User: The target is small ribosomal subunit protein uS8c from Oltmannsiellopsis viridis.

Target sequence: MVNDCISDLLTRIRNANLVKKEKLIIPNTRVSRNICALLEKEGFIDSCQVNSTEELALQLKYKGRERKPCITNLRRISKPGLRIYASYKNIPKILNGMGVVFVSTSQGLMTDREARYRKLGGEIVCSVW

Starting minibinder: GPSKAEELEIAQNIIDILDEQIPYYLKHGLEEEFEDEAFQLIKIVAKQRKINLKRFKRRVMKRLRKLMKEKKAAQ

In silico complex, binder last:
């Protein structure tokens, strides 16, 4: 069994961006759907679609004529062996606030902006910028 | 609290998270802001893992400042 499904997912996205794939097929799990839905909502990927009960399809997003990936950096923060939790007041800022942090709260996975607005703390899952 | 070996591993994990951000802060002349944000993460982790904050901060910041100098010299 994979010890860190989130890290595996993030690695697949990074590798796909490096080779400039248009589409990426990943396992359809609650974790993958939640993360990819938020990536789509925040504009880091074009779309996330369920292909089947087992497959989730991501349309990767690129900018400009050089086709640079919209995701510049995608980093796991809290992981098995070093879980990192913060109250809404202490959610770390990435790139002085220019980056997005995904926070797993009692009300679901959300951005640091949304978590602060709702006054919800949680596990600091990953950062994207 | 964690062993010395565990504390070093925890320190390296924090450094790995922050290292990728250094080029942005250097490009925009935000070195002080980087150190402030690094300290916030150090405080959170030190509290959660019951590590001596003063020692842990010194260890992590020393390595981060070294990385900043190396990346600045390398462009």
């Amino acid at each position: 069994m994979v010890n860190d499904c989130i890290s595996d997912l993030l690695t697949r996205i990074r590798n796909a961006n490096l080779v400039k794939k248009e589409k990426l097929i990943i396992p359809n799990t609650r974790v993958s759907r939640n993360i990819c839905a938020l990536l789509e909502k925040e504009g880091f990927i074009d779309s996330c679609q369920v292909n089947s009960t087992e497959e989730l399809a991501l349309q990767l997003k690129y900018k400009g004529r050089e086709r640079k990936p919209c995701i510049t950096n995608l980093r796991r923060i809290s992981k098995p062996g070093l879980r990192i939790y913060a109250s809404y007041k202490n959610i770390p800022k990435i790139l002085n606030g220019m980056g997005v942090v995904f926070v797993s709260t009692s009300q679901g996975l959300m951005t640091d902006r949304e978590a602060r607005y709702r006054k919800l703390g949680g596990e600091i899952v990953c950062s994207v910028w | 609290g964690p062993s010395k070996a565990e504390e070093l591993e925890i320190a390296q994990n924090i450094i790995d998270i922050l290292d990728e951000q250094i080029p942005y802060y250097l490009k925009h002349g935000l070195e002080e802001e980087f150190e402030d944000e690094a300290f916030q993460l150090i405080k959170i982790v030190a509290k959660q893992r019951k590590i001596n904050l003063k020692r842990f901060k010194r260890r992590v910041m020393k390595r981060l400042r070294k990385l900043m100098k190396e990346k600045k010299a390398a462009q």

Advisor: Every structure and every effect on binding here is a computational prediction, not a measurement.

User: The binder's Glu20, on helix 1, hydrogen-bonds to target Asn73 and forms a salt bridge with Arg75. Is leucine in its place bad news for binding?

Advisor: Yes, it is predicted to be bad news. Leucine rests against target Arg75 but makes neither polar link. Hydrophobic contact probably cannot replace a charge pair on this basic surface.

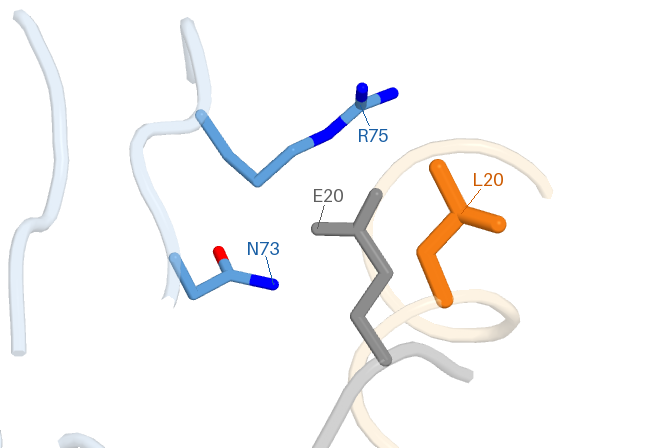
Leucine (orange) in place of binder Glu20 (gray), with target Asn73 and Arg75 (blue). In every panel, a dashed line is a polar contact in that particular model; the text counts only contacts that most of the models share.

User: Binder Asp16 only grazes target Arg75. Is asparagine in its place an improvement over the best design so far?

Advisor: No, it is predicted to be on par. Asparagine makes no lasting target contact, so this peripheral charge seems to matter little. The starting design stays.

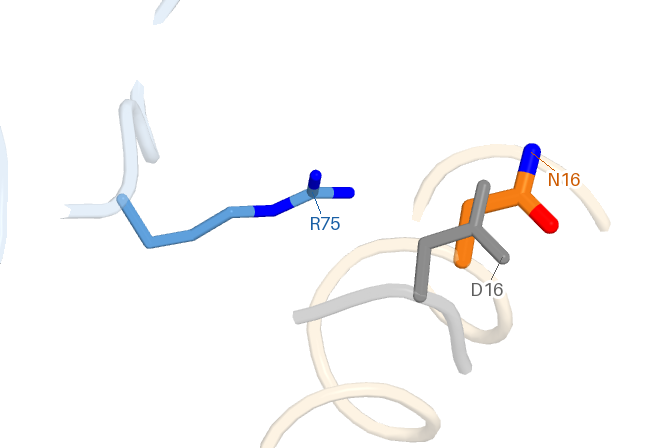
Asparagine in place of binder Asp16, with target Arg75.

User: The binder's loop residue Leu30 brushes target Asn96, while its Arg49, on helix 2, hydrogen-bonds to the target's Gly81 backbone and lies against Leu82. Good or bad for binding: aspartate in place of Leu30 with glutamate in place of Arg49?

Advisor: Bad, by a large predicted margin. Aspartate has no stable partner, and glutamate hardly reaches target Leu82. Binder Tyr25 also loses its hydrogen bond to the target's Leu95 backbone. Either change could be responsible.

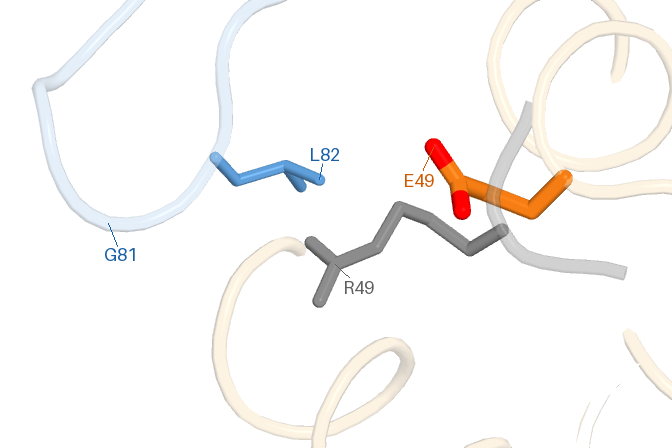
Glutamate in place of binder Arg49, with target Gly81 and Leu82.

User: Binder Val45, on helix 2, sits against target Ile84. Is the variant with isoleucine in its place worse at binding?

Advisor: No, it is computed to be about equivalent and is not kept. Isoleucine touches both Leu82 and Ile84 of the target. This hydrophobic patch apparently accepts the extra carbon without rewarding it.

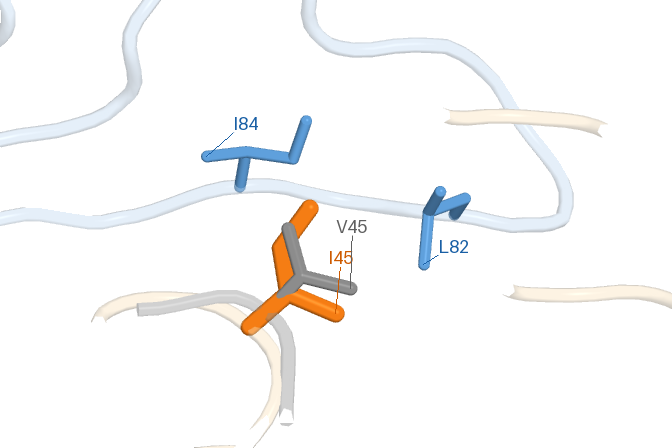
Isoleucine in place of binder Val45, with target Leu82 and Ile84.

User: I need a binder at least as good as the best design so far. Does tyrosine in place of Ile17, which contacts target Ile77, clear that bar alongside isoleucine in place of Arg49, which contacts target Gly81 and Leu82?

Advisor: No, it is predicted to fall far short. Tyrosine meets target Arg75 and Ile77 and hydrogen-bonds to Ser127, but the new isoleucine scarcely reaches Leu82, and binder Val45 leaves target Ile84. The bulky ring may disturb the fit, though its effect is not isolated.

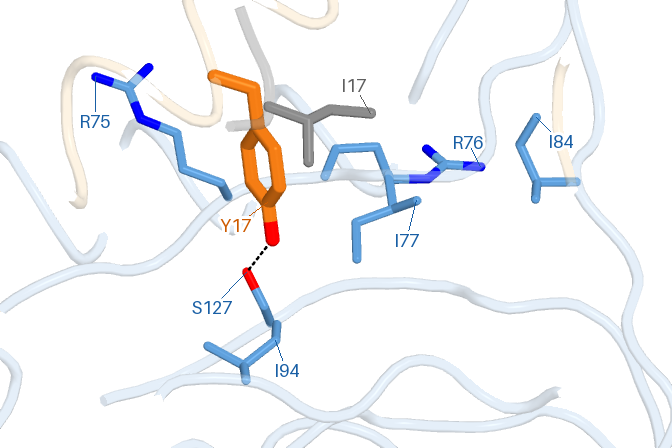
Tyrosine in place of binder Ile17, with target Arg75, Ile77, Ile84 and Ser127.

User: Binder Gln48 lies against target Tyr85 and hydrogen-bonds to its backbone. With aspartate in place of Gln48, does the variant bind less or more avidly?

Advisor: Less avidly, according to the prediction. Aspartate holds no consistent contact. It is shorter than glutamine and lacks a hydrogen-bond donor, which probably leaves it unable to engage this target strand.

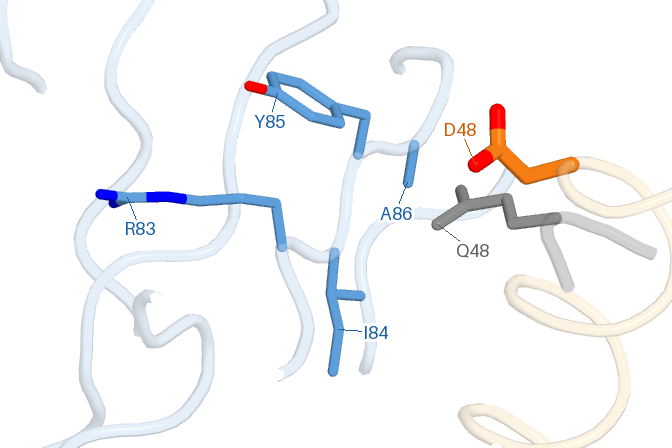
Aspartate in place of binder Gln48, with target Arg83, Ile84, Tyr85 and Ala86.

User: Is isoleucine in place of binder Leu30, which just brushes target Asn96, bad news for binding?

Advisor: No, the predicted effect is neither good nor bad. Isoleucine settles against target Asn96, while binder Tyr25 loses its bond to the target's Leu95 backbone. The two may offset each other, and the starting design stays.

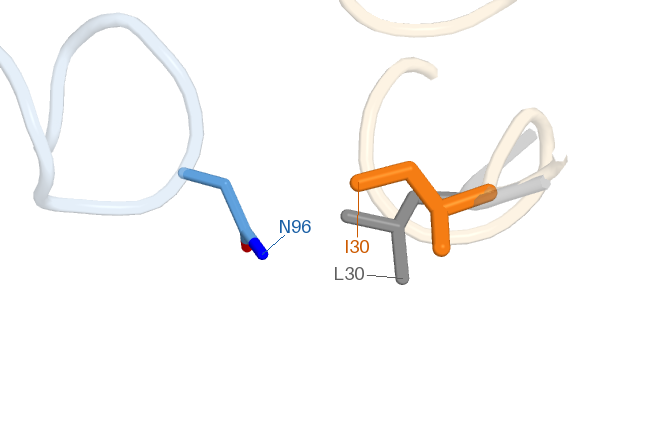
Isoleucine in place of binder Leu30, with target Asn96.

User: Binder Ile17 rests on target Ile77. Is the variant with valine in its place an improvement?

Advisor: No, it is a predicted step backward. Valine touches target Lys79 instead, and the binder's Ile10, Glu20 and Gln21 lose contacts too. Isoleucine's extra reach likely helps seat helix 1.

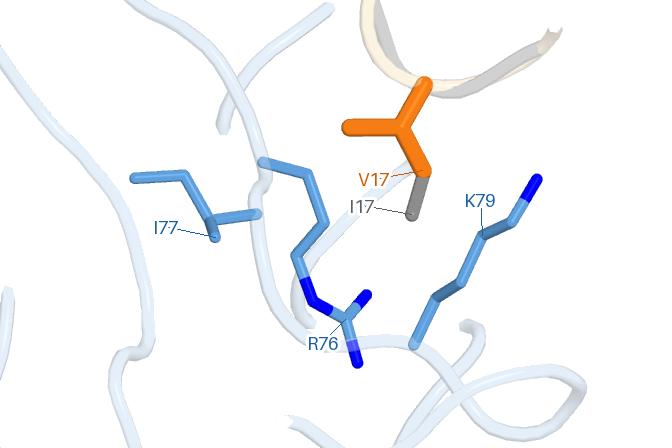
Valine in place of binder Ile17, with the old binder overlaid on the new pose beside target Arg76, Ile77 and Lys79.

User: Binder Ile14 has no stable contact with the target. Good or bad for binding: leucine in its place?

Advisor: Good, with a large predicted gain, and this becomes the best design so far. Leucine reaches target Leu82 and the binder repositions. Its Asn13 now hydrogen-bonds to the target's Gly81 backbone, its Ile17 adds target Lys79 and Leu82, and its Glu20 pairs with target Lys79 instead of Arg75. Leucine branches farther from the backbone than isoleucine, which may let helix 1 fit better around target Leu82.

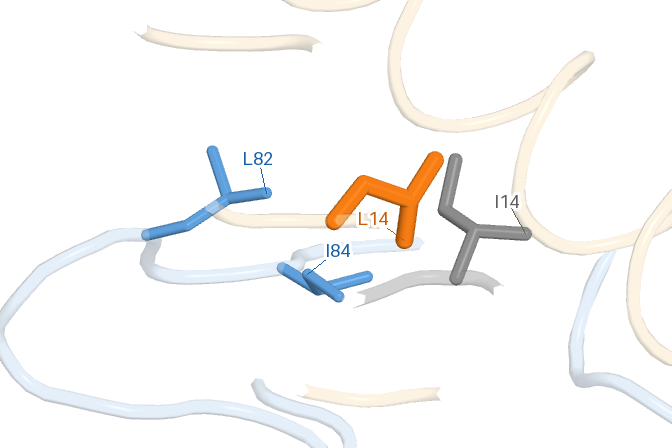
Leucine in place of binder Ile14, with target Leu82 and Ile84.

User: With Leu14 carried forward, binder Val45 contacts target Leu82 and Ile84, and binder Arg49 only skims that leucine. Is the variant with tryptophan in place of Val45 and valine in place of Arg49 worse?

Advisor: Yes, its modelled binding is far worse. Tryptophan meets target Ile77 and Ile84, and valine meets Leu82, but the binder moves and its Asn13 and Leu14 come away from target Leu82. The large ring may wedge the patch apart, although both changes could contribute.

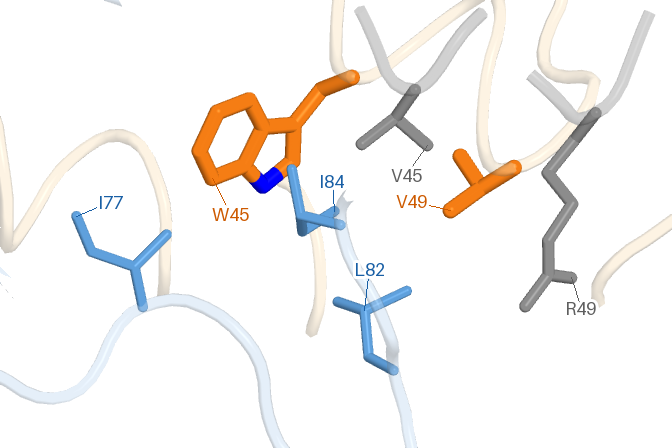
Tryptophan and valine in place of binder Val45 and Arg49, with target Ile77, Leu82 and Ile84.

User: Binder Glu20 forms a salt bridge with target Lys79, and binder Gln40 hydrogen-bonds to the target's Lys93 backbone. Does lysine in place of Glu20 with phenylalanine in place of Gln40 at least match the best design so far?

Advisor: No, it is expected to fall far short. No reliable bound arrangement emerges, so the new contacts are unknown. Lysine plausibly repels the basic surface, and phenylalanine's side chain cannot supply glutamine's hydrogen bond.

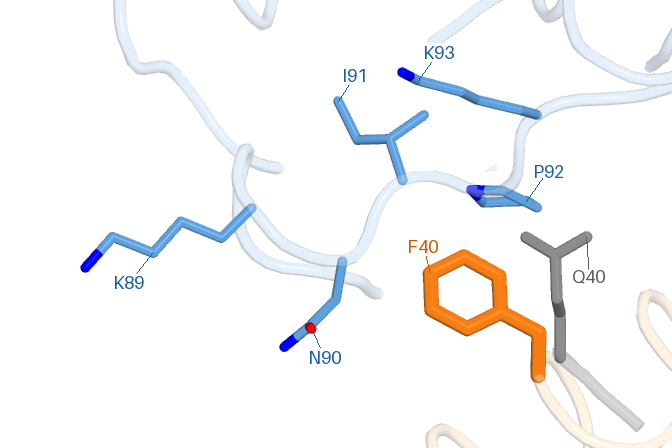
Phenylalanine in place of binder Gln40, with the target stretch from Lys89 to Lys93.

User: Binder Arg49 makes only glancing contact with target Leu82. With histidine in its place, does the variant bind less or more avidly?

Advisor: About equally avidly in the prediction, so arginine stays. Histidine lies against target Leu82 without evident benefit, suggesting that this position need not be strongly charged.

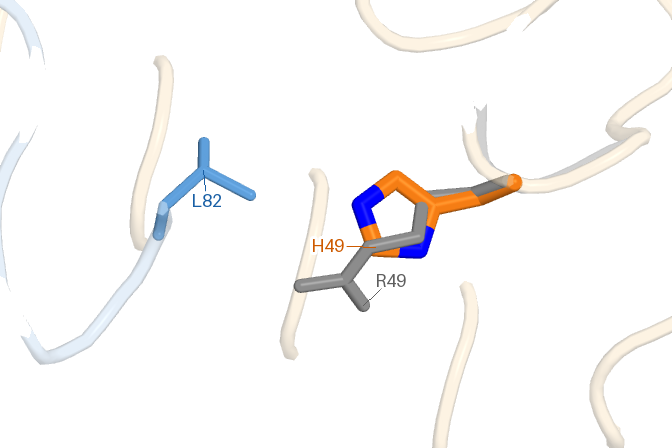
Histidine in place of binder Arg49, with target Leu82.

User: Binder Tyr25 touches target Trp129, and binder Ile44 touches target Ala86 and Pro92. Is phenylalanine in place of both Tyr25 and Ile44 bad news?

Advisor: Yes, very bad news for predicted binding. The binder cannot be placed with confidence, so contacts offer no explanation. The missing hydroxyl and crowding near target Pro92 are both possible causes.

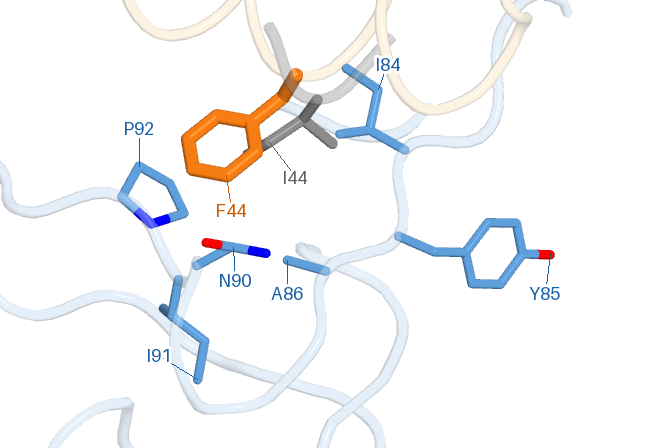
Phenylalanine in place of binder Ile44, with target Ile84, Ala86 and Pro92.

User: Binder Asn13 bonds to the target's Gly81 backbone and touches Leu82, while binder Gln48 bonds to the backbone of target Arg83 and Tyr85. Is leucine in place of Asn13 with valine in place of Gln48 an improvement?

Advisor: No, it is computed to be a large step backward. Leucine still touches target Leu82, but valine hardly reaches Tyr85. Neither side chain can hydrogen-bond, so losing the backbone anchors is the likely cost.

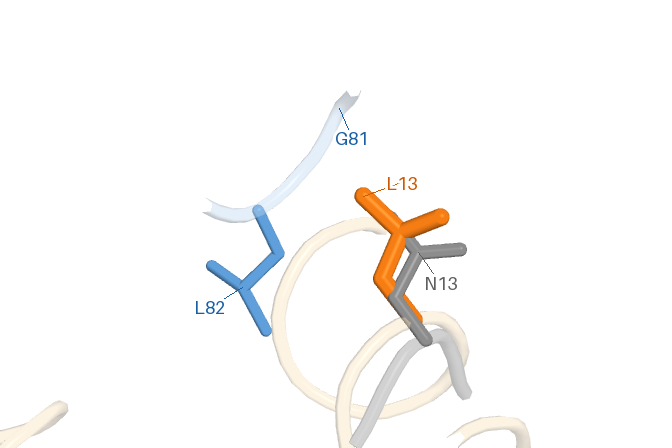
Leucine in place of binder Asn13, with target Gly81 and Leu82.

User: Good or bad for binding: just aspartate in place of binder Asn13, the partner of target Gly81 and Leu82?

Advisor: Bad, and the predicted loss is large. Aspartate keeps contact with target Leu82 but loses the Gly81 bond, and binder Val45 slips off that leucine. Since the shapes are so similar, asparagine's ability to donate a hydrogen bond probably matters, and a charge may also be unwelcome here.

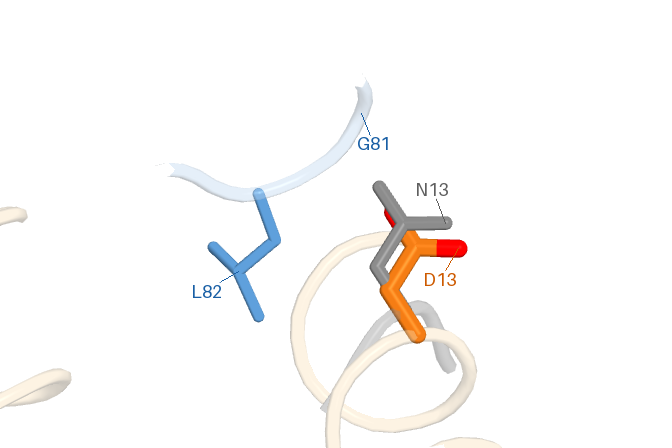
Aspartate in place of binder Asn13, with target Gly81 and Leu82.

User: Binder Gln21 hydrogen-bonds to target Asn73 and lies against Arg75, while binder Tyr24 only grazes target Arg14, Thr72 and Asn73. Is the variant with histidine in place of Gln21 and aspartate in place of Tyr24 worse?

Advisor: No, it is predicted to be better, and both changes are carried forward. Histidine stays against target Arg75 and bonds to the Arg76 backbone. Aspartate forms a salt bridge with target Arg75, hydrogen-bonds to Asn73 and touches Leu95 and Trp129. Binder Tyr25 moves from target Trp129 to Leu95. A compact acid likely suits this basic spot, but neither change can be credited alone.

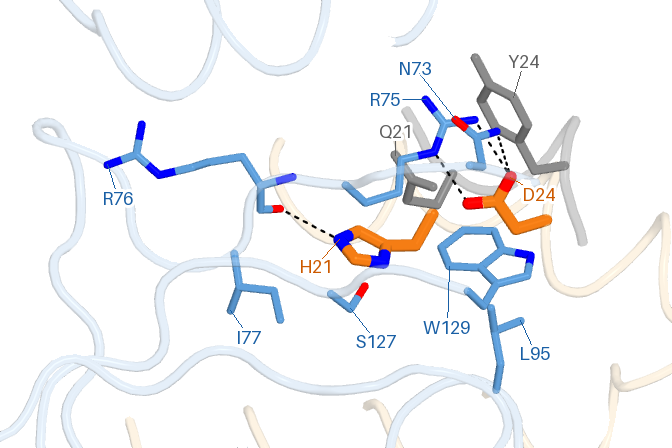
Histidine and aspartate in place of binder Gln21 and Tyr24, with target Asn73, Arg75, Arg76, Leu95 and Trp129.

User: Binder Tyr25 now rests on target Leu95 and bonds to its backbone, and binder Leu41 contacts target Ile84 and Pro92. Is glutamate in place of Tyr25 with valine in place of Leu41 at least as good as the best design so far?

Advisor: No, its predicted binding falls far short. Glutamate finds no lasting partner, valine only skims target Ile84 and Pro92, and binder Asp24 loses its links to target Asn73 and Arg75. Together, the changes probably remove hydrophobic support for that polar network.

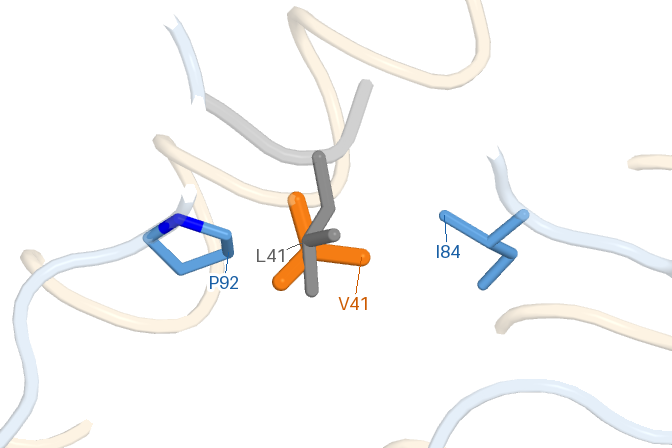
Valine in place of binder Leu41, with target Ile84 and Pro92.

User: Which design is best overall?

Advisor: The one with leucine in place of Ile14, histidine in place of Gln21 and aspartate in place of Tyr24. It is predicted to bind far better than the start, with a confidently modelled interface.

Its sequence: GPSKAEELEIAQNLIDILDEHIPDYLKHGLEEEFEDEAFQLIKIVAKQRKINLKRFKRRVMKRLRKLMKEKKAAQ

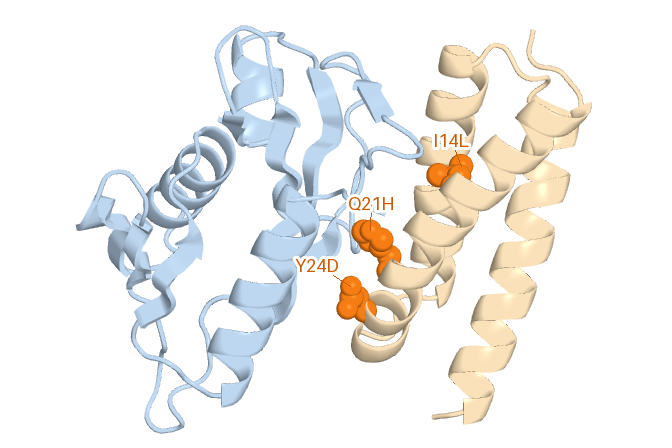
The final complex, with the target pale blue, the binder pale orange and side chains that differ from the start as orange spheres.

User: What does this target want from a binder?

Advisor: The predictions favor moderately sized aliphatic side chains, the binder's Leu14, Ile17, Leu41 and Val45, over the patch formed by target Ile77, Leu82, Ile84 and Pro92. Shape matters: leucine beats isoleucine at binder position 14, and isoleucine beats valine at 17.

Around that patch they favor hydrogen bonds to the target backbone, from the binder's neutral amides Asn13, Gln40 and Gln48 and from its His21, Tyr25 and Glu37. Acids at binder positions 20 and 24 complement target Lys79 and Arg75. Support for binder positions 21, 24, 25, 40 and 41 comes from contacts and paired changes, and for 37 from contacts alone.

The binder tolerates Asn16, Ile30, Ile45 or His49. The predictions argue against aspartate at 13 or 48, despite the target's many basic residues, and against removing the acid at 20. Less certainly, since these came with other changes, they disfavor bulky aromatic rings at 17, 44 and 45.